The target was a transcriptional regulator from Erythrobacteraceae.

Target sequence, possibly a single domain of the protein: MDVRTRLATNMKALRKARGWSQEALADEAGLDRTYVSGIERKVKNPTITVIERIAVALGCPLGELLD

Starting nanobody, numbered sequentially rather than by an antibody scheme: QVQLVESGGGLVQAGGSLRLSCAASGNTDNIFAMGWYRQTPGSQRELVATIRAGDSEYAGNTNYVDSVKGRFTISGDNAKNTVYLQMSSLKPEDTAVYYCNLIKVDYDRGDVDEYWGQGTQVTVSS

Predicted complex (target, then binder):
């Protein structure tokens, strides 16, 4: 499975398990909501440092987002 | 494809306790998380508590809204695809319709499916 699909799927599942909207995740990670939406729609290819900021916001290791 | 049936709601005096149950049936493969939300008239549905399926050291197993921490406990029975919410020290502001929520991950489609129960009323009188 494509890495963008794995990231989008895992990020969406993890934020929903916290009861977070895309905006809530974006605020916590210091990102724009439309960028978070773009990741979930698989139209963005974020840098590894952006992915790590998302992992920190969700309280999970980087590998849980990418696996 | 998934049906969620809540039970255990009702009328209780302030300071009392209730235990909510939510049973999932149908296609229950690949459950990621289950949880409880609540809603009062004129407000948006708010998270109360969630629990991750399985045992994962990478993510917290449970998550609670601050207003219920120390009073409510979410737990699960994986064999029965059932989640429970033990509610203690109930306050009038806990009065709401409580909805069960279930999150599935479909890795083949790369998508997340979310299911909701029909809700159970909890009323806490002073």
């Amino acid at each position: 499975m494509d890495v963008r699909t794995r990231l989008a799927t895992n990020m969406k599942a993890l934020r929903k398990a916290r009861g977070w909207s895309q905006e809530a995740l974006a605020d916590e990670a210091g990102l724009d909501r439309t960028y978070v939406s773009g990741i979930e729609r698989k139209v963005k290819n974020p840098t590894i440092t952006v992915i790590e900021r998302i992992a920190v916001a969700l309280g999970c290791p980087l590998g849980e987002l990418l696996d | 494809q998934v049906q969620l049936v809540e039970s255990g709601g009702g009328l209780v005096q302030a300071g009392g306790s209730l235990r909510l149950s939510c049973a999932a049936s149908g296609n229950t493969d690949n459950i990621f998380a289950m949880g409880w939300y609540r809603q009062t008239p004129g407000s948006q549905r708010e998270l109360v508590a969630t629990i991750r399926a399985g045992d994962s050291e990478y993510a917290g197993n449970t998550n609670y809204v601050d207003s219920v921490k120390g009073r409510f406990t979410i737990s699960g029975d994986n064999a029965k695809n059932t989640v429970y919410l033990q509610m203690s020290s109930l306050k009038p502001e806990d009065t709401a319709v409580y909805y069960c929520n279930l999150i599935k991950v479909d890795y083949d489609r790369g998508d997340v499916d979310e299911y909701w129960g029909q809700g159970t009323q909890v009323t806490v009188s002073s």

All the structures and effects on binding described here were computed by a predictive model, and none was measured in a laboratory.

## Mutant 1

The binder mutations p.Phe32Asn in CDR1 and p.Thr50Asp in CDR2 were predicted to destabilize the complex greatly. In the starting design, Phe32 lay against the target's helical residues Ala13, Leu14 and Ala17, while Thr50 touched that same Ala17 and hydrogen-bonded to its backbone. The mutant could not be placed reliably on the target. Polar and charged groups probably suited this nonpolar patch poorly, and the starting design remained the running best.

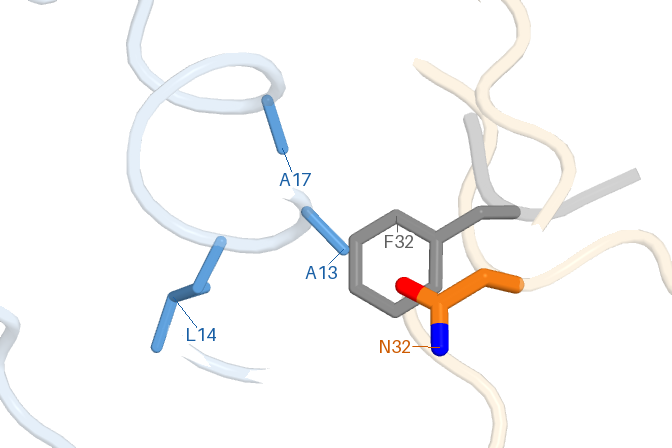
The p.Phe32Asn site, with the old side chain in gray, the new one in orange, and target Ala13, Leu14 and Ala17 in blue. In every panel, a dashed line is a polar contact in that particular model; only those that persist from model to model count as bonds in the text.

## Mutant 2

With p.Ala53Trp in CDR2 and p.Gly110Asp in CDR3, predicted affinity increased. Binder position 53 made no consistent contact with the target before or after. Asp110 kept the glycine's backbone hydrogen bond to target Thr9 and also reached target Thr5. Adding a side chain there may have extended the interface, although neither mutation was tested alone. Both were carried into the running best.

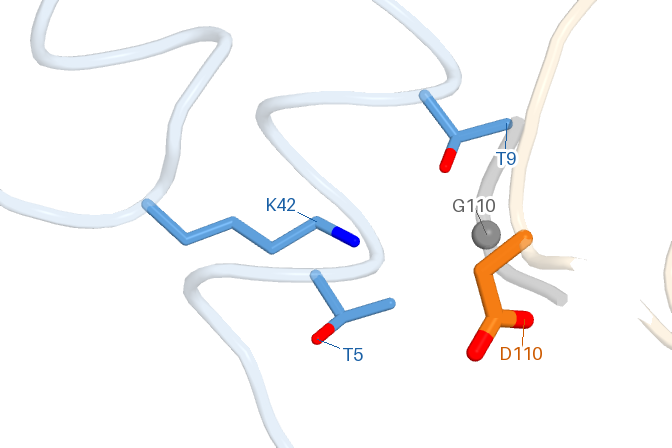
The p.Gly110Asp mutation beside target Thr5, Thr9 and Lys42.

## Mutant 3

The CDR3 mutation p.Val112Glu was predicted to be very harmful and was discarded. Val112 had rested on target Lys12 and Ala13. Glutamate left Ala13 and formed a salt bridge with target Lys16, while binder Asp111 lost its salt bridge to target Lys12 and binder Asp110 its backbone bond to target Thr9. Another carboxylate in an already acidic loop probably disturbed its neighbors, costing more than the new ion pair returned.

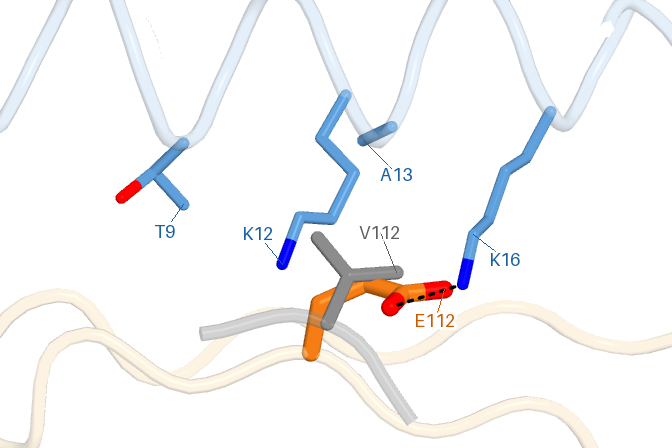
Target Thr9, Lys12, Ala13 and Lys16 around p.Val112Glu.

## Mutant 4

When p.Thr50Leu, p.Arg52Leu and p.Tyr58Phe in CDR2 were combined with p.Val112Thr in CDR3, the modelled interface deteriorated sharply. Leu52 still touched target Glu64 but could not replace the arginine's salt bridge. Leu50 reached target Arg18 but lacked the threonine's hydrogen bond to target Ala17. Phe58 spread onto target Gly63 and Asp67, and Thr112 hydrogen-bonded to target Lys16. The lost charge pair was a plausible cause, but the effects could not be separated, and the set was dropped.

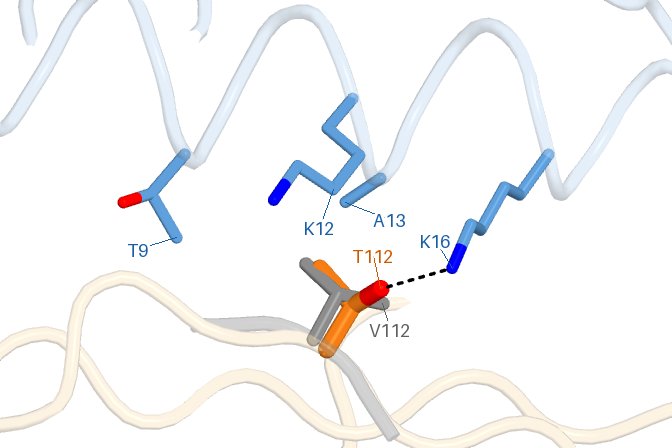
A view of p.Val112Thr with target Thr9, Lys12, Ala13 and Lys16.

## Mutant 5

In CDR3, p.Val105Lys was predicted to stabilize the complex. Valine had only grazed target Thr9 and Ala13, whereas lysine lay along Thr9 and hydrogen-bonded to target Asn10. Nearby, binder Tyr107 gained contact with target Met1, and the backbone bond of binder Asp110 moved from target Thr9 to Lys42. Lysine's long chain and terminal donor apparently reached a polar partner unavailable to valine. This mutant became the running best.

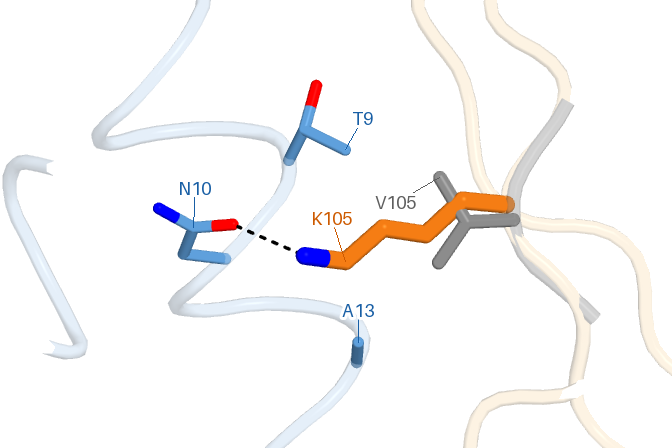
The p.Val105Lys mutation near target Thr9, Asn10 and Ala13.

## Mutant 6

The predicted effect of p.Phe32Tyr was strongly negative. The new CDR1 ring still met target Ala13 and Leu14 but no longer touched Ala17, a small change in contacts for so large a penalty. Tyrosine differs only by a hydroxyl, which may have been costly to bury without a hydrogen-bonding partner. The binder kept Phe32.

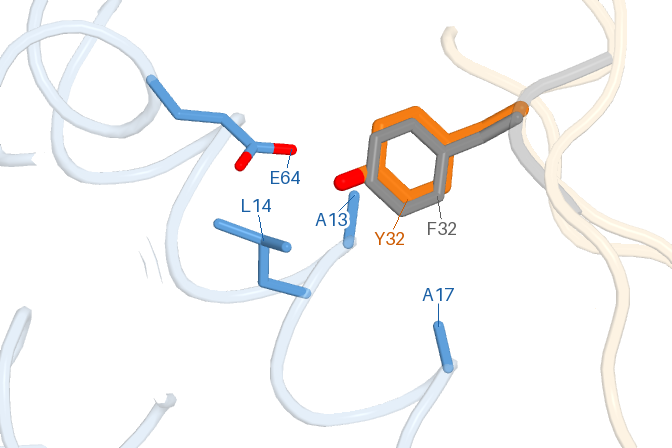
Target Ala13, Leu14, Ala17 and Glu64 around p.Phe32Tyr.

## Mutant 7

Predicted affinity decreased with p.Phe32Val and p.Tyr58Asn, and neither was kept. The short Val32 touched target Ala13 but missed Leu14 and Ala17. In CDR2, Tyr58 had leaned on target Pro61 and Glu64, whereas Asn58 offered only a hydrogen bond to Glu64. Both mutations removed an aromatic ring, and the new bond probably could not make up for the lost packing surface.

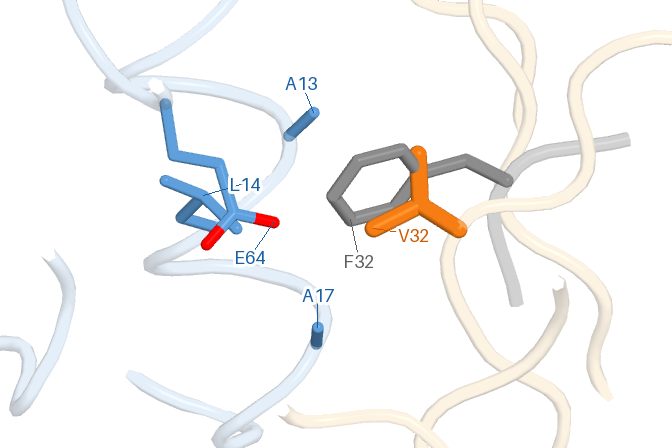
The p.Phe32Val site with target Ala13, Leu14, Ala17 and Glu64.

## Mutant 8

On its own, p.Phe32Leu was predicted to destabilize the complex severely and was set aside. Leucine touched the same target residues as phenylalanine. Elsewhere, however, binder framework residues Tyr37 and Leu47 lost, respectively, a hydrogen bond to the backbone of target Lys16 and contact with target Arg18, and binder Ile103 left target Ala17. Hydrophobicity alone therefore seemed insufficient, and the flat ring may have helped to seat the surrounding interface.

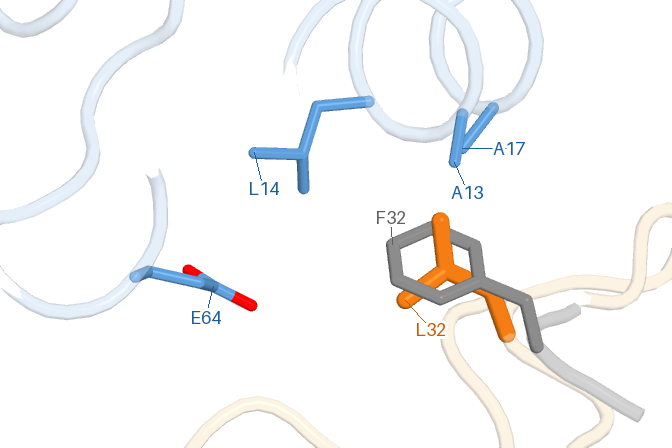
A close-up of p.Phe32Leu with target Ala13, Leu14, Ala17 and Glu64.

## Mutant 9

Together, p.Phe32Glu and the CDR3 mutation p.Ile103Val were predicted to be highly harmful. Glu32 retained only Ala13 of the target's nonpolar patch and brought a negative charge close to target Glu64. Val103 kept the isoleucine's contact with target Lys16 but fell short of Ala17. Repulsion and thinner packing probably both contributed, and the running best was unchanged.

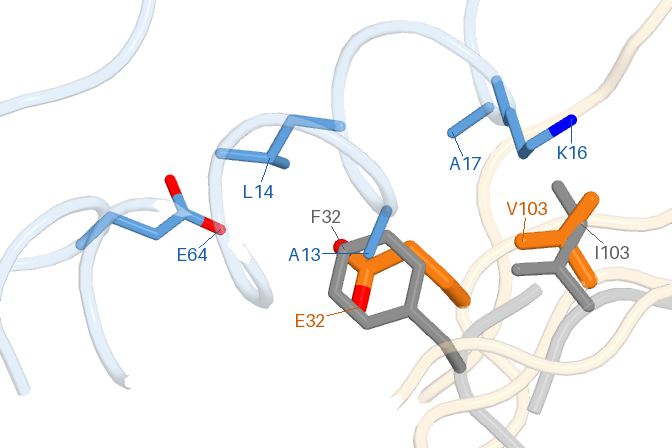
The p.Phe32Glu and p.Ile103Val mutations among target Ala13, Leu14, Lys16, Ala17 and Glu64.

## Mutant 10

The modelled interface deteriorated with p.Arg52His in CDR2 and p.Asp111Gln in CDR3. The salt bridges from binder Arg52 to target Glu64 and from binder Asp111 to target Lys12 disappeared. His52 merely brushed target Leu14 and Ala17, and Gln111 scarcely reached target Thr9. A shorter, largely neutral histidine and an uncharged amide were presumably poor partners for the target's charges. Neither was retained.

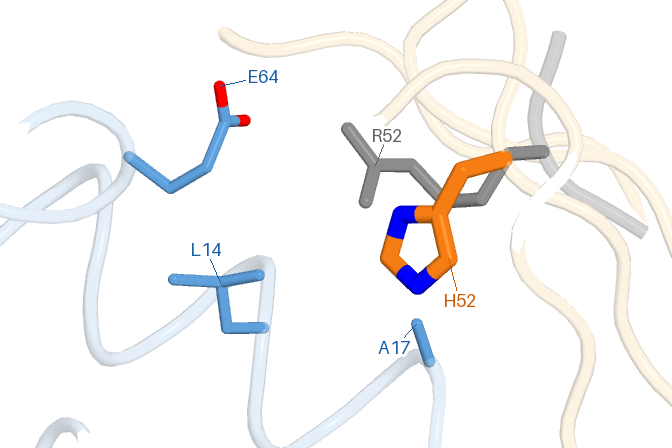
Target Leu14, Ala17 and Glu64 beside p.Arg52His.

## Mutant 11

Pairing p.Ala33Lys in CDR1 with p.Arg52Trp greatly decreased predicted affinity. The binder adopted a different pose. Ala33 had hardly touched target Ala17, but Lys33 hydrogen-bonded to target Asn10 and took over the salt bridge to target Glu64 from binder Arg52. Trp52 lay against target Arg6 and Asp67. Reaching the same glutamate from another position apparently did not preserve the overall fit, and the pair was discarded.

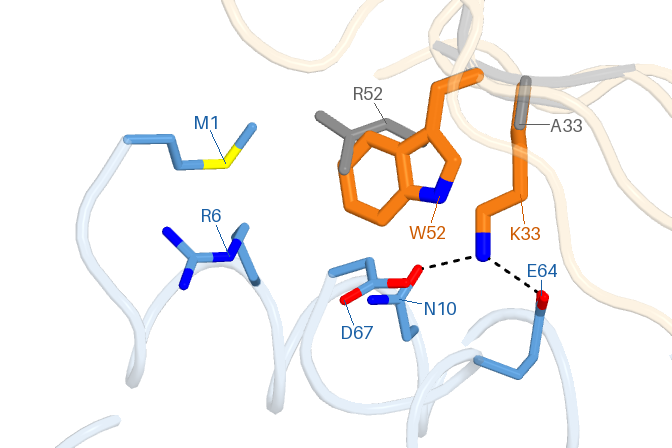
The p.Arg52Trp and p.Ala33Lys mutations, with the old binder overlaid on the new pose, near target Arg6, Asn10, Glu64 and Asp67.

## Mutant 12

The CDR3 mutations p.Lys105Gln and p.Asp110Leu had a strongly negative predicted effect and were not kept. Gln105 preserved the lysine's contact with target Thr9 and hydrogen bond to target Asn10, and added Ala13. Leu110 preserved the contact with target Thr5 and backbone bond to target Lys42, and added Met1. These contacts did not explain the result, though the removal of either charge might have mattered.

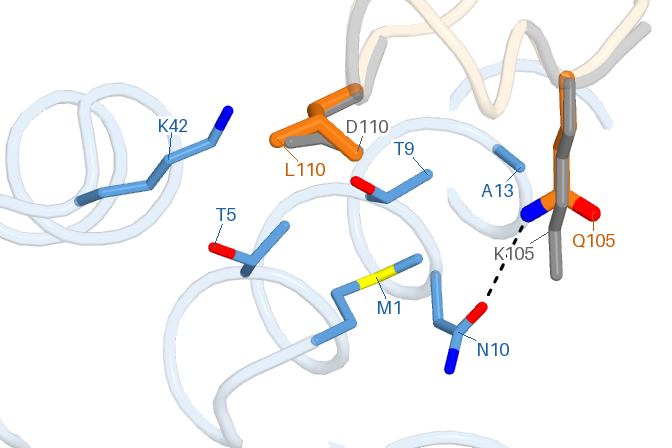
Target Met1, Thr5, Thr9, Asn10, Ala13 and Lys42 around p.Asp110Leu and p.Lys105Gln.

## Mutant 13

The single mutation p.Asp111Ser was predicted to be harmful. Serine gave up the aspartate's salt bridge with target Lys12 and made only glancing contact with target Thr9. Binder Asp110 exchanged its backbone bond to target Lys42 for a salt bridge, but this apparently did not compensate. Asp111 stayed in the running best.

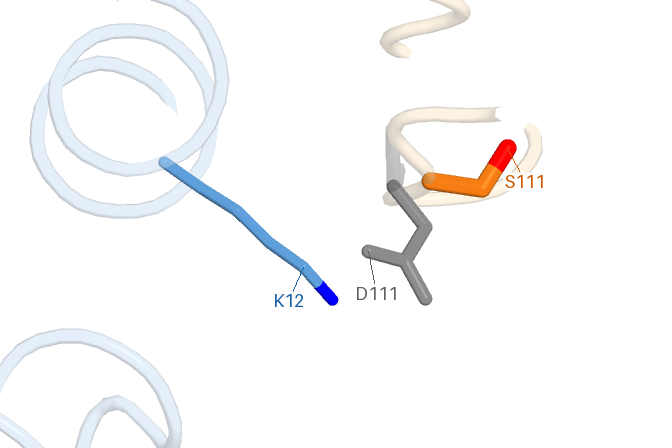
The p.Asp111Ser mutation next to target Lys12.

## Mutant 14

With p.Val112Ala and p.Glu114Leu in CDR3, the modelled interface deteriorated greatly. Ala112 still touched target Lys12 and Ala13 and gained a backbone hydrogen bond to target Lys16, but lost the valine's contact with Thr9. Leu114 rested against target Lys16, where glutamate had formed a salt bridge. Reduced coverage of the helix, the lost charge pair or both could have been responsible. Neither mutation was carried forward.

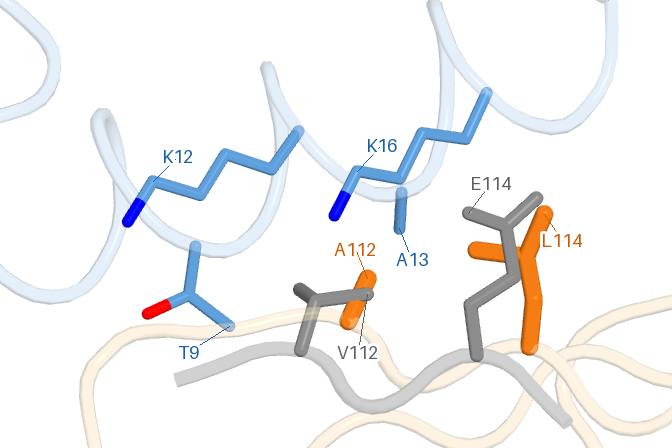
A view of p.Val112Ala and p.Glu114Leu with target Thr9, Lys12, Ala13 and Lys16.

## Mutant 15

Tested alone, p.Asp111Gln decreased predicted affinity and was dropped. Like serine, glutamine lost the salt bridge to target Lys12 and only skimmed target Thr9. Similar outcomes from neutral residues of different lengths suggested that the charge mattered. This mutation might also have accounted for the decline in mutant 10, leaving the effect of p.Arg52His uncertain.

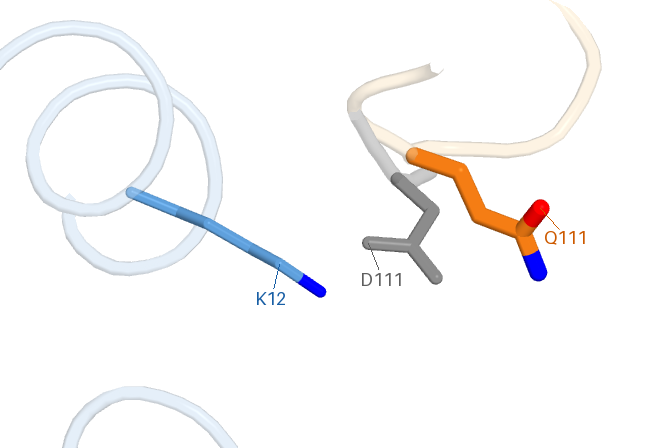
Target Lys12 beside the p.Asp111Gln site.

## Mutant 16

The reversions p.Lys105Val and p.Asp110Gly were predicted to destabilize the complex. Val105 lost the hydrogen bond to target Asn10, Gly110 lost the backbone bond to target Lys42, and both made only faint contact with the helix. Binder Tyr107 picked up a bond to target Asn10, but binder Asp111 lost its salt bridge to target Lys12. The larger side chains may thus have helped to position the loop, and the running best stood.

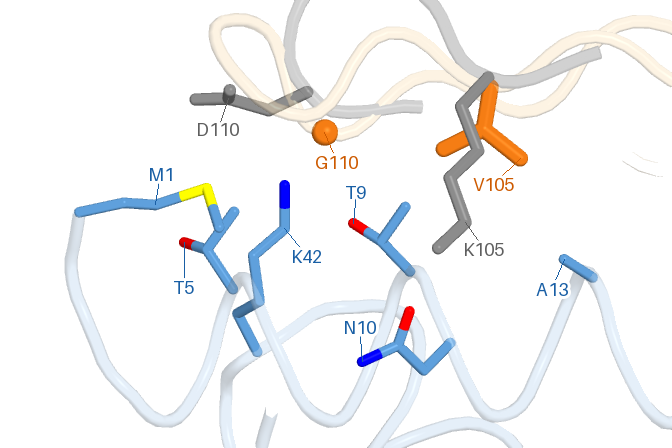
The p.Asp110Gly and p.Lys105Val mutations near target Thr5, Thr9, Asn10, Ala13 and Lys42.

## Mutant 17

The combination of p.Asp29Arg in CDR1, p.Thr50Gly and p.Tyr58Phe in CDR2, and p.Asp110Val in CDR3 was predicted to be helpful and became the running best. Binder position 29 had no lasting target contact in either form. Gly50 gave up the hydrogen bond to the backbone of target Ala17, while Phe58 kept the ring's contacts with target Pro61 and Glu64. Val110 left target Thr5 and lay against target Lys42 instead of hydrogen-bonding to it.

Elsewhere, binder Lys105 gained contact with target Ala13, and binder Tyr107 with target Arg6 and Thr9. A closer fit of CDR3 may have outweighed the lost bonds, but no individual mutation could be credited.

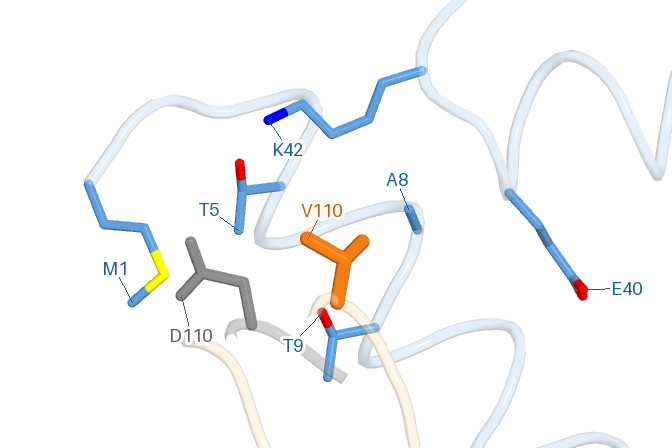
The p.Asp110Val site with target Met1, Thr5, Ala8, Thr9, Glu40 and Lys42.

## What the predictions favored

Mutant 17 was the best design overall, with a modelled interface greatly improved over the start. It carried p.Asp29Arg, p.Thr50Gly, p.Ala53Trp, p.Tyr58Phe, p.Val105Lys and p.Gly110Val.

Its sequence was: QVQLVESGGGLVQAGGSLRLSCAASGNTRNIFAMGWYRQTPGSQRELVAGIRWGDSEFAGNTNYVDSVKGRFTISGDNAKNTVYLQMSSLKPEDTAVYYCNLIKKDYDRVDVDEYWGQGTQVTVSS

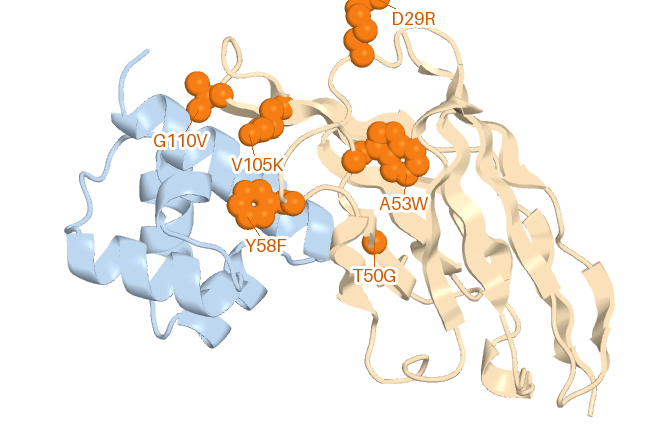
The whole final complex, with the target in pale blue, the binder in pale orange and the side chains that differ from the start as orange spheres.

The predictions favored a closely fitted nonpolar center. Binder position 32 was best served by phenylalanine over target Ala13 and Leu14, and even tyrosine or leucine was very costly. Binder Ile103 and Val112 covered the same helix, supported by framework Tyr37 and Leu47, while an aromatic ring at binder position 58 covered target Pro61.

Around that center, the predictions favored matched polar partners. The clearest evidence supported binder Lys105 reaching target Asn10 and binder Asp111 pairing with target Lys12. Salt bridges from binder Arg52 to target Glu64 and from binder Glu114 to target Lys16 also appeared worth keeping, although those positions were changed only alongside others. Binder positions 50 and 110 accepted different residues in some combinations.

The changes to avoid, according to the predictions, were replacing the binder's Phe32, placing an acid at its position 112, and neutralizing its salt-bridging residues, even when new contacts appeared in exchange.